# Mutating a minibinder against a DUF3013 domain-containing protein

The target was a DUF3013 domain-containing protein: MATYGFLDILEEELDKNFPFDFEISWDKRNHAVEVSFLLEAQNAAGVEMVDEDGEVSSDDILFEEAVLFYNPAKSTVNEEDYLTVIPYLPKKGFSREFLAYFALFLKDTAEVGLDVLMDFLEDPEAEEFVMEWNQEVFEEGKIGLEKGEFYPYPRY

We started from this minibinder: QELDPRIVFIDDDDDEEAIEEYIRLIRAAKDPEEKRRLQAAYVRFLKRRKRRQRQREAADEAAQ

Co-folded model of the target and the binder:
């Protein structure tokens, strides 16, 4: 049933378990799959913010973050651009259990990130908001996962 | 069978037209929820475009 390999499963598990606005972008040329999501925070203090176009605004804040699934043999990856990067093996891919775990871990990460973002927006001393990915905890949670069917990187 | 609407393909050739279209749609939106969705889509598009540009620059350096 997974016509697009682990992309279909990734979408299903994010749709099920991840409550934030997300989009999956498939970069066939770079052999990469990007999950992007948005945090939306109320600008209750009416603090003027400079948007990406240089315009000043006191509207609610949209903060975008992304995770990249990449092929170590083929992809070019600029790790600084992503919350985290996750290697895949094209023929093996990922299990549904792993992708469900990823979606739940991302949910927890994004929920903490939203709380920190809201605190940042209310703190006049704060200079920068950066979302944190706890790789050590992520790796630890993978150890106990059941391993059912694996879904490969899509062929096209 | 069609891809889920939350899975998109990256298409490099139409970025300038896409930018103009997003701006037009955002300015024309009267429903606050629709305007917010369009702004979200535009933020994602711009961030993805910047990441793709940096990825291409890194690939060019690695090829030297």
């Amino acid at each position: 049933m997974a016509t697009y390999g682990f992309l279909d499963i990734l979408e299903e598990e994010l749709d099920k378990n991840f409550p934030f606005d997300f989009e999956i972008s498939w970069d066939k040329r770079n052999h990469a799959v990007e999950v992007s999501f948005l945090l939306e925070a109320q600008n209750a203090a009416g603090v003027e913010m400079v948007d990406e176009d240089g315009e000043v605004s006191s509207d609610d804040i949209l903060f975008e973050e992304a995770v990249l699934f990449y092929n170590p043999a083929k992809s070019t990856v600029n790790e600084e651009d992503y919350l985290t990067v996750i290697p895949y093996l094209p023929k093996k891919g990922f299990s549904r259990e792993f992708l469900a775990y990823f979606a739940l871990f991302l949910k927890d990460t994004a929920e903490v990130g939203l709380d920190v973002l809201m605190d940042f927006l209310e703190d006049p001393e704060a200079e920068e908001f950066v979302m944190e990915w706890n790789q050590e905890v992520f790796e630890e949670g993978k150890i106990g996962l059941e391993k059912g069917e694996f879904y490969p990187y899509p062929r096209y | 069978q069609e891809l889920d609407p939350r899975i998109v393909f990256i298409d490099d050739d139409d970025d300038e037209e896409a930018i103009e279209e997003y701006i037009r749609l955002i300015r024309a939106a009267k429903d606050p929820e629709e305007k917010r969705r369009l702004q979200a889509a535009y933020v994602r598009f711009l961030k993805r475009r910047k990441r793709r540009q940096r990825q291409r620059e890194a690939a060019d350096e690695a090829a030297q």

Every structure and binding change here was predicted by a computer model, not measured in the lab.

## 1. Y42H

Y42H was predicted to leave binding about unchanged. Neither tyrosine nor histidine at this spot in the binder's second helix made a steady target contact. The starting design remained our reference, the best so far.

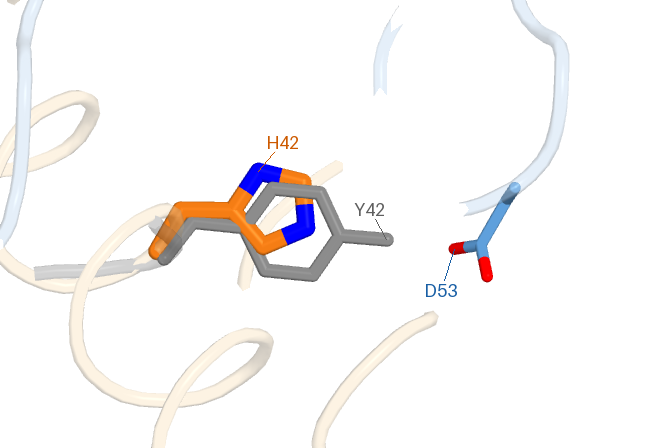
Y42H near target D53, with the old side chain gray, the new one orange and the target blue. These views use one predicted model apiece and draw its polar contacts as dashes; the text follows the consensus of the predictions, so the two can differ.

## 2. A40L

A40L, compared with the reference, was predicted to reduce affinity. In the second helix, alanine had only grazed target D21, L38 and L62, while leucine rested against L38 and L62. That looked like a reasonable hydrophobic match, so the contacts did not explain the loss.

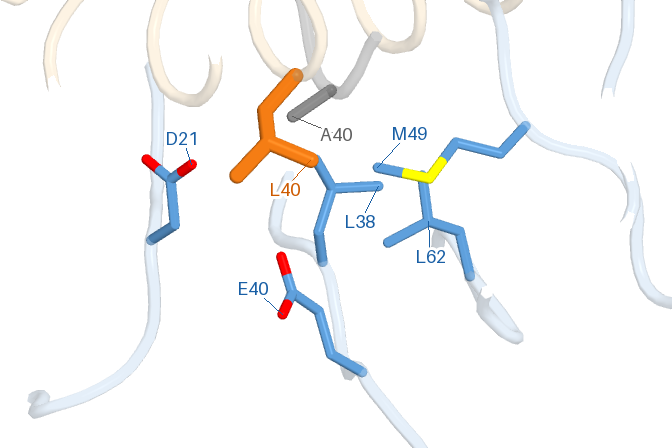
A40L among target D21, L38, E40, M49 and L62.

## 3. A59Q

The computed call for A59Q was essentially no change. Late in the second helix, glutamine kept alanine's contact with target T76 and added a hydrogen bond to target N30. An exposed hydrogen bond competes with water, which may be why it bought nothing.

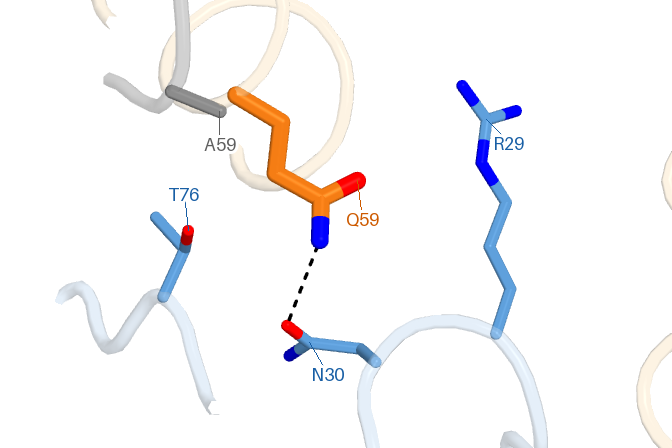
A59Q with target R29, N30 and T76.

## 4. V8I

The V8I variant was modelled to bind about as tightly as the reference. In the binder's strand, both residues lay against target E23 and S25 and made backbone hydrogen bonds with I24 and W26. Both are beta-branched, which presumably suited that pairing equally.

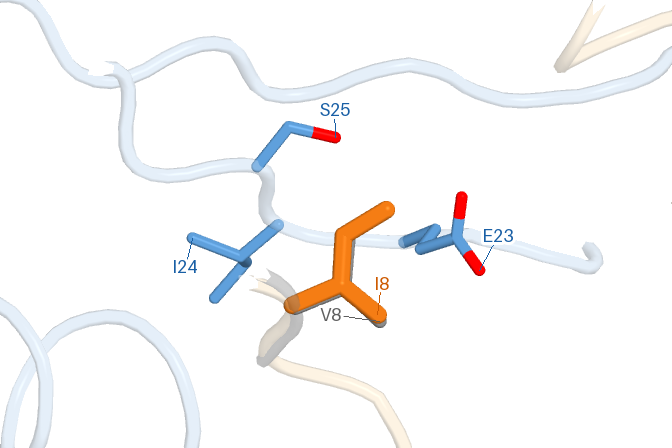
V8I beside target E23, I24 and S25.

## 5. R51M

The thing to know about R51M is that it greatly weakened the predicted interaction. From the second helix, arginine had formed salt bridges with target E34 and E64 and leaned on D81 and Y82. With methionine, the binder could not be placed reliably, suggesting that a long neutral chain was no substitute.

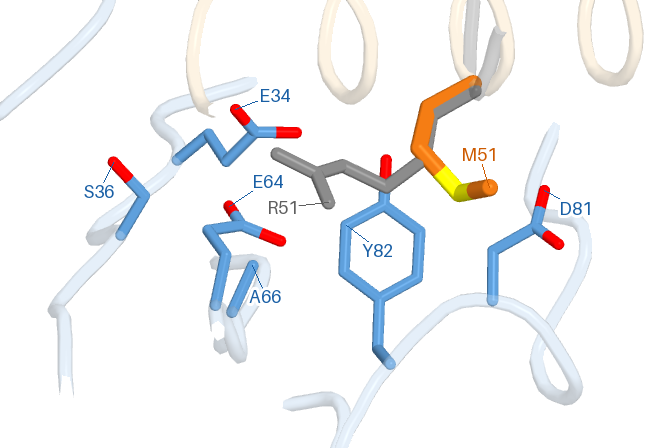
R51M laid onto the reference pose, with target E34, E64, D81 and Y82.

## 6. R54L

R54L sharply weakened predicted binding. One helical turn further along, this arginine had paired with target D81. Leucine cannot make that salt bridge, which may explain why no trustworthy complex emerged.

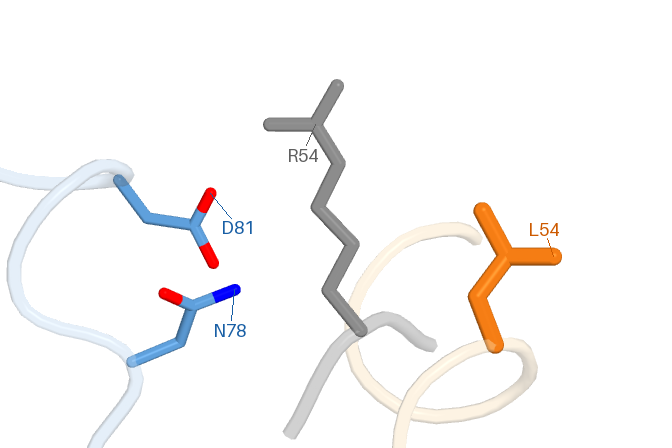
R54L with target N78 and D81.

## 7. V43F

V43F, set against the reference, was predicted to enhance affinity. Valine, in the second helix, had scarcely reached target L38, L62 and E64; phenylalanine settled against all of them and F63. The ring probably covered a partly hydrophobic patch that valine was too short for. This variant became the reference.

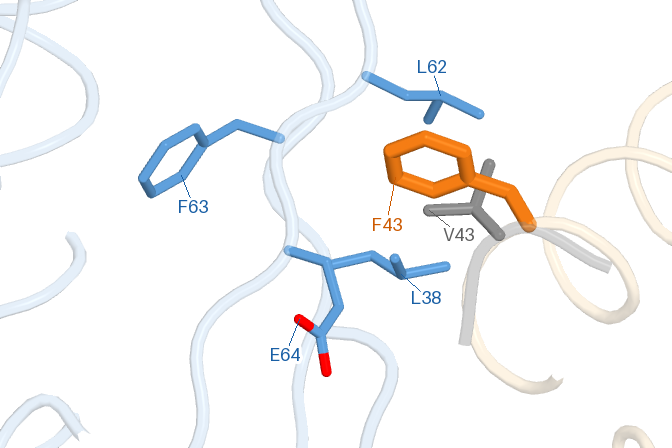
V43F among target L38, L62, F63 and E64.

## 8. R51K

The computed call for R51K was a large loss. Lysine kept the positive charge, yet the model found no dependable binding arrangement. Charge alone was apparently insufficient: bridging target E34 and E64 may take arginine's reach and broad guanidinium group.

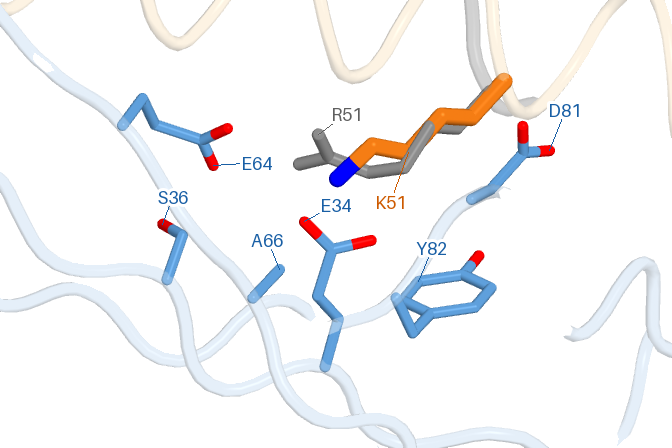
R51K with target E34, E64, D81 and Y82.

## 9. K47Q

The K47Q variant was predicted to bind far less tightly than the reference. This second-helix lysine had rested against target E64, and with glutamine the binder's placement became uncertain. A positive charge probably mattered beside that acidic surface.

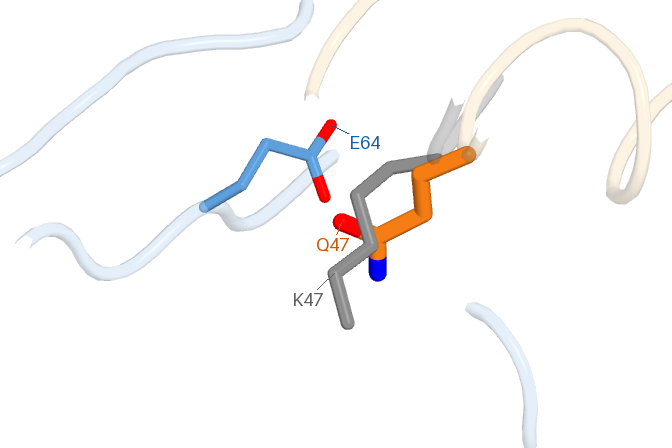
K47Q laid onto the reference pose, beside target E64.

## 10. R51L

The point about R51L is that it severely weakened the modelled interaction. No reliable complex remained to inspect, but a short hydrophobic side chain presumably had nothing to offer arginine's partners, target E34 and E64.

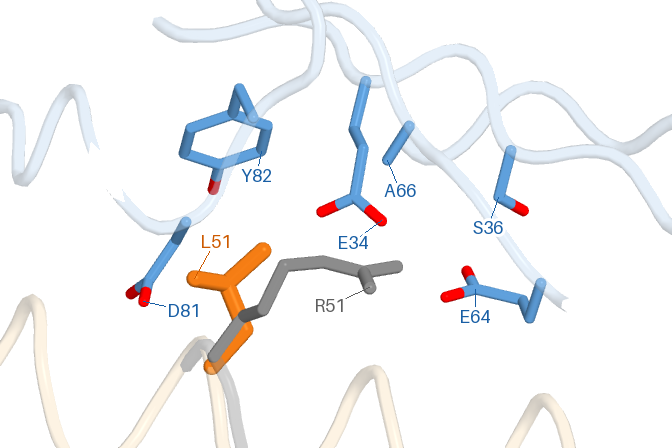
R51L laid onto the reference pose, with target E34, E64, D81 and Y82.

## 11. R48E

R48E greatly weakened predicted binding. This second-helix arginine had made a salt bridge with target E23, hydrogen-bonded to S25 and touched E34. Glutamate left the binder without a convincing placement, plausibly because it gave up those bonds and brought an acid toward acids.

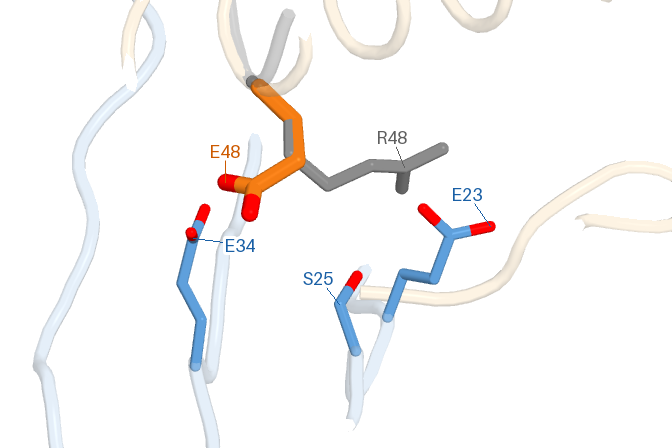
R48E laid onto the reference pose, with target E23, S25 and E34.

## 12. R48W

R48W, compared with the reference, was predicted to reduce affinity steeply. Tryptophan only brushed target S25 and E34, and the salt bridge to E23 was gone. Since a neutral replacement also fared badly, losing arginine's polar contacts seemed enough to do the damage.

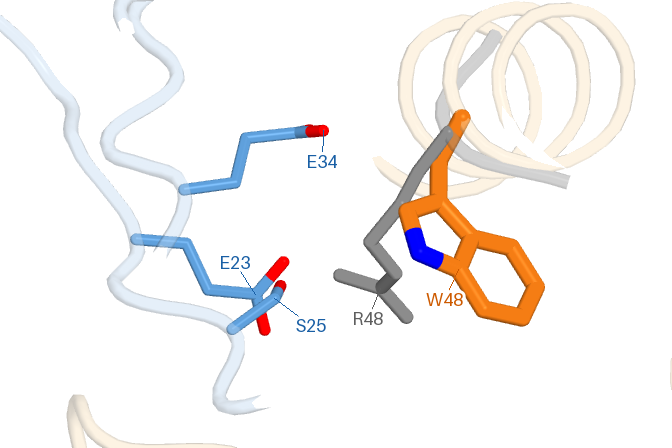
R48W with target E23, S25 and E34.

## 13. R51E

The modelled verdict on R51E was a heavy loss. An acid replaced the arginine that had bridged target E34 and E64, and no dependable pose was found. Repulsion may have contributed, but every replacement tried here fared badly, pointing to a need for arginine itself.

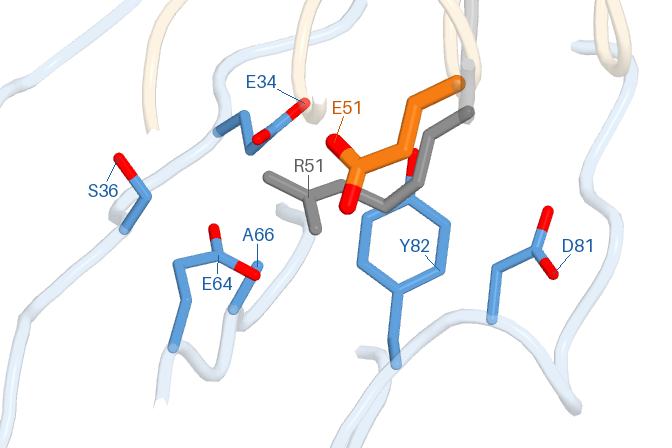
R51E laid onto the reference pose, with target E34, E64, D81 and Y82.

## 14. R54Q

The R54Q variant was expected to bind much less tightly than the reference. Arginine had provided a salt bridge to target D81 and a backbone hydrogen bond with N78; glutamine merely skimmed both residues. As with leucine, the missing charge was a likely cause.

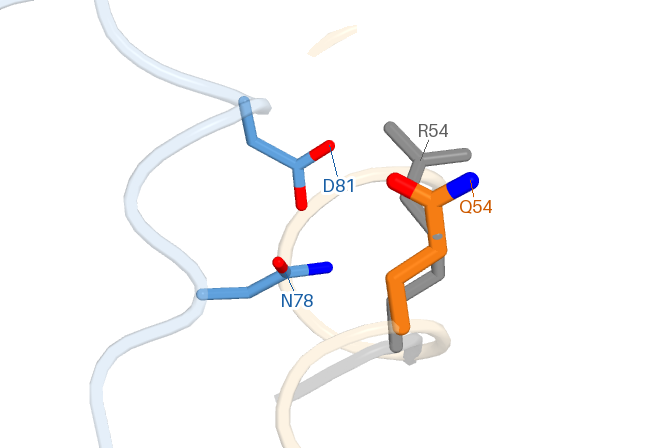
R54Q with target N78 and D81.

## 15. A58Y

What to remember about A58Y is that it weakened the predicted interaction. Late in the second helix, alanine had hardly touched target T76 and N78, whereas tyrosine pressed against T76, V77 and N78. But binder R54 lost its hydrogen bond with target N78, and binder Q55 its packing against target N30, so the ring may have crowded its neighbours.

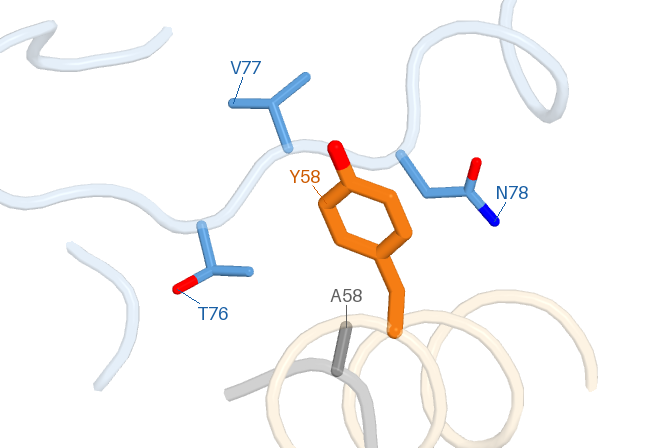
A58Y with target T76, V77 and N78.

## 16. R56S

R56S weakened predicted binding. This second-helix arginine had sat near the like-charged target R29, and serine made no steady contact. You might have expected relief from repulsion; these contacts did not account for the loss.

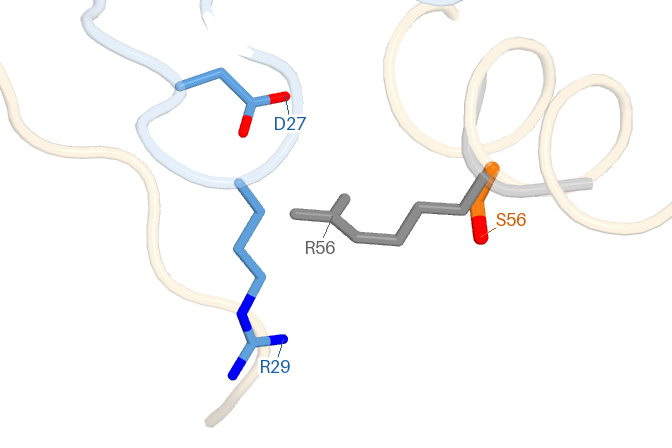
R56S near target D27 and R29.

## 17. I10V

I10V, relative to the reference, was predicted to enhance affinity. In the loop after the binder's strand, valine kept the backbone hydrogen bond with target W26 and the packing against W26 and D27. Contact with target S25 disappeared, as did binder R48's hydrogen bond to it, so the gain had no obvious explanation. I10V joined V43F in the reference.

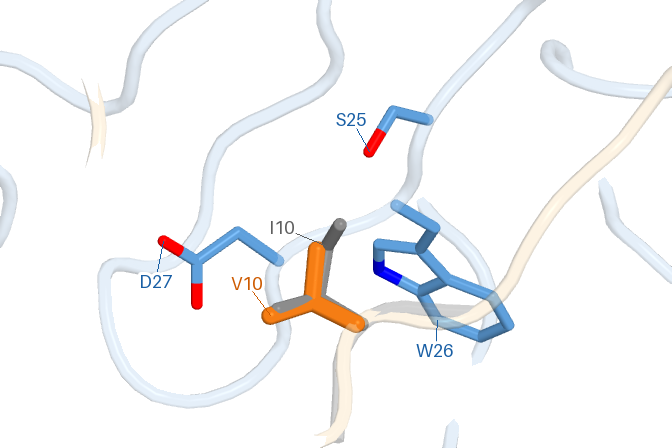
I10V with target S25, W26 and D27.

## 18. R44M+Q55N

The computed call for R44M+Q55N, both in the second helix, was a gain. Methionine gave up arginine's salt bridges to target D21 and E23, stayed against S36 and L38, and added F37. Asparagine traded glutamine's contacts with target N30 for packing against T76 and hydrogen bonds to N78 and Y82.

Nonpolar packing, the new hydrogen bonds or both could have helped, since neither mutation was tried alone. The pair entered the reference.

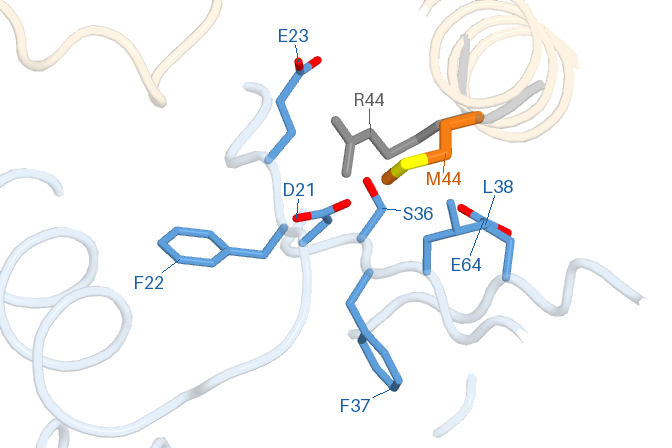
R44M among target D21, E23, S36, F37 and L38.

## 19. R6K

The R6K variant was predicted to bind about as tightly as the reference. In the loop before the binder's strand, lysine kept the backbone hydrogen bond with target I24 but lost the salt bridge to D15 and the packing against E11 and F22. Those side-chain contacts seemed dispensable, but with no gain, the reference kept R6.

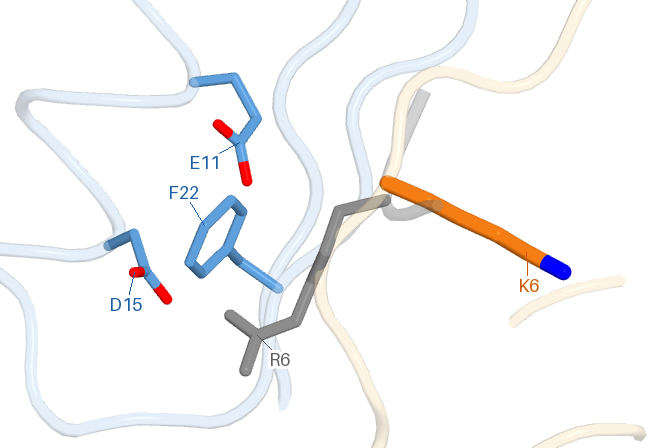
R6K with target E11, D15 and F22.

## What this target wants from a binder

The best design carried I10V+V43F+R44M+Q55N and was predicted to bind far better than the start, with a confidently modelled interface.

Its sequence was: QELDPRIVFVDDDDDEEAIEEYIRLIRAAKDPEEKRRLQAAYFMFLKRRKRRQRNREAADEAAQ

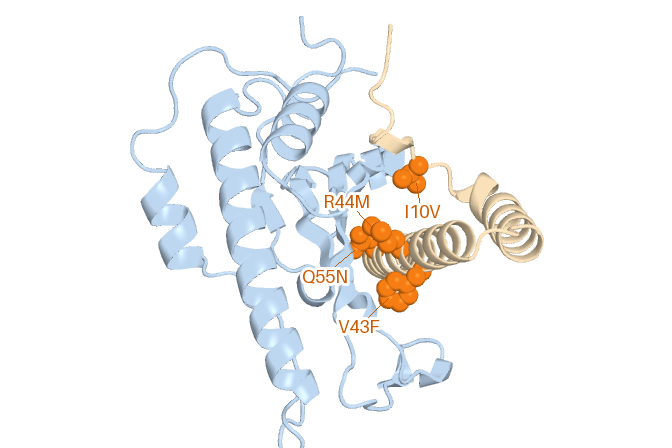
The final complex, with the target pale blue, the binder pale orange and side chains that differ from the start as orange spheres.

So what did the predictions favor? First, positive side chains along the binder's second helix, facing the target's acids: R48 for target E23, R51 for target E34 and E64, R54 for target E80 and D81, and K47 near target E52 and E64.

Second, they favored an aromatic ring at binder position 43, over target L38 and L62. They also favored, as a pair, methionine at 44 against target L38 and asparagine at 55 bonding to target N78 and Y82.

Third, binder positions 6, 8 and 10 paired through their backbones with target I24 and W26. Conservative mutations were tolerated there, with valine preferred at 10.

The predictions argued against replacing binder K47, R48, R51 or R54, even with lysine at 51. Less severely, they disfavored leucine at 40, tyrosine at 58 and serine at 56, whose arginine reached target D27 in the final complex. Extra contact alone did not guarantee a predicted gain.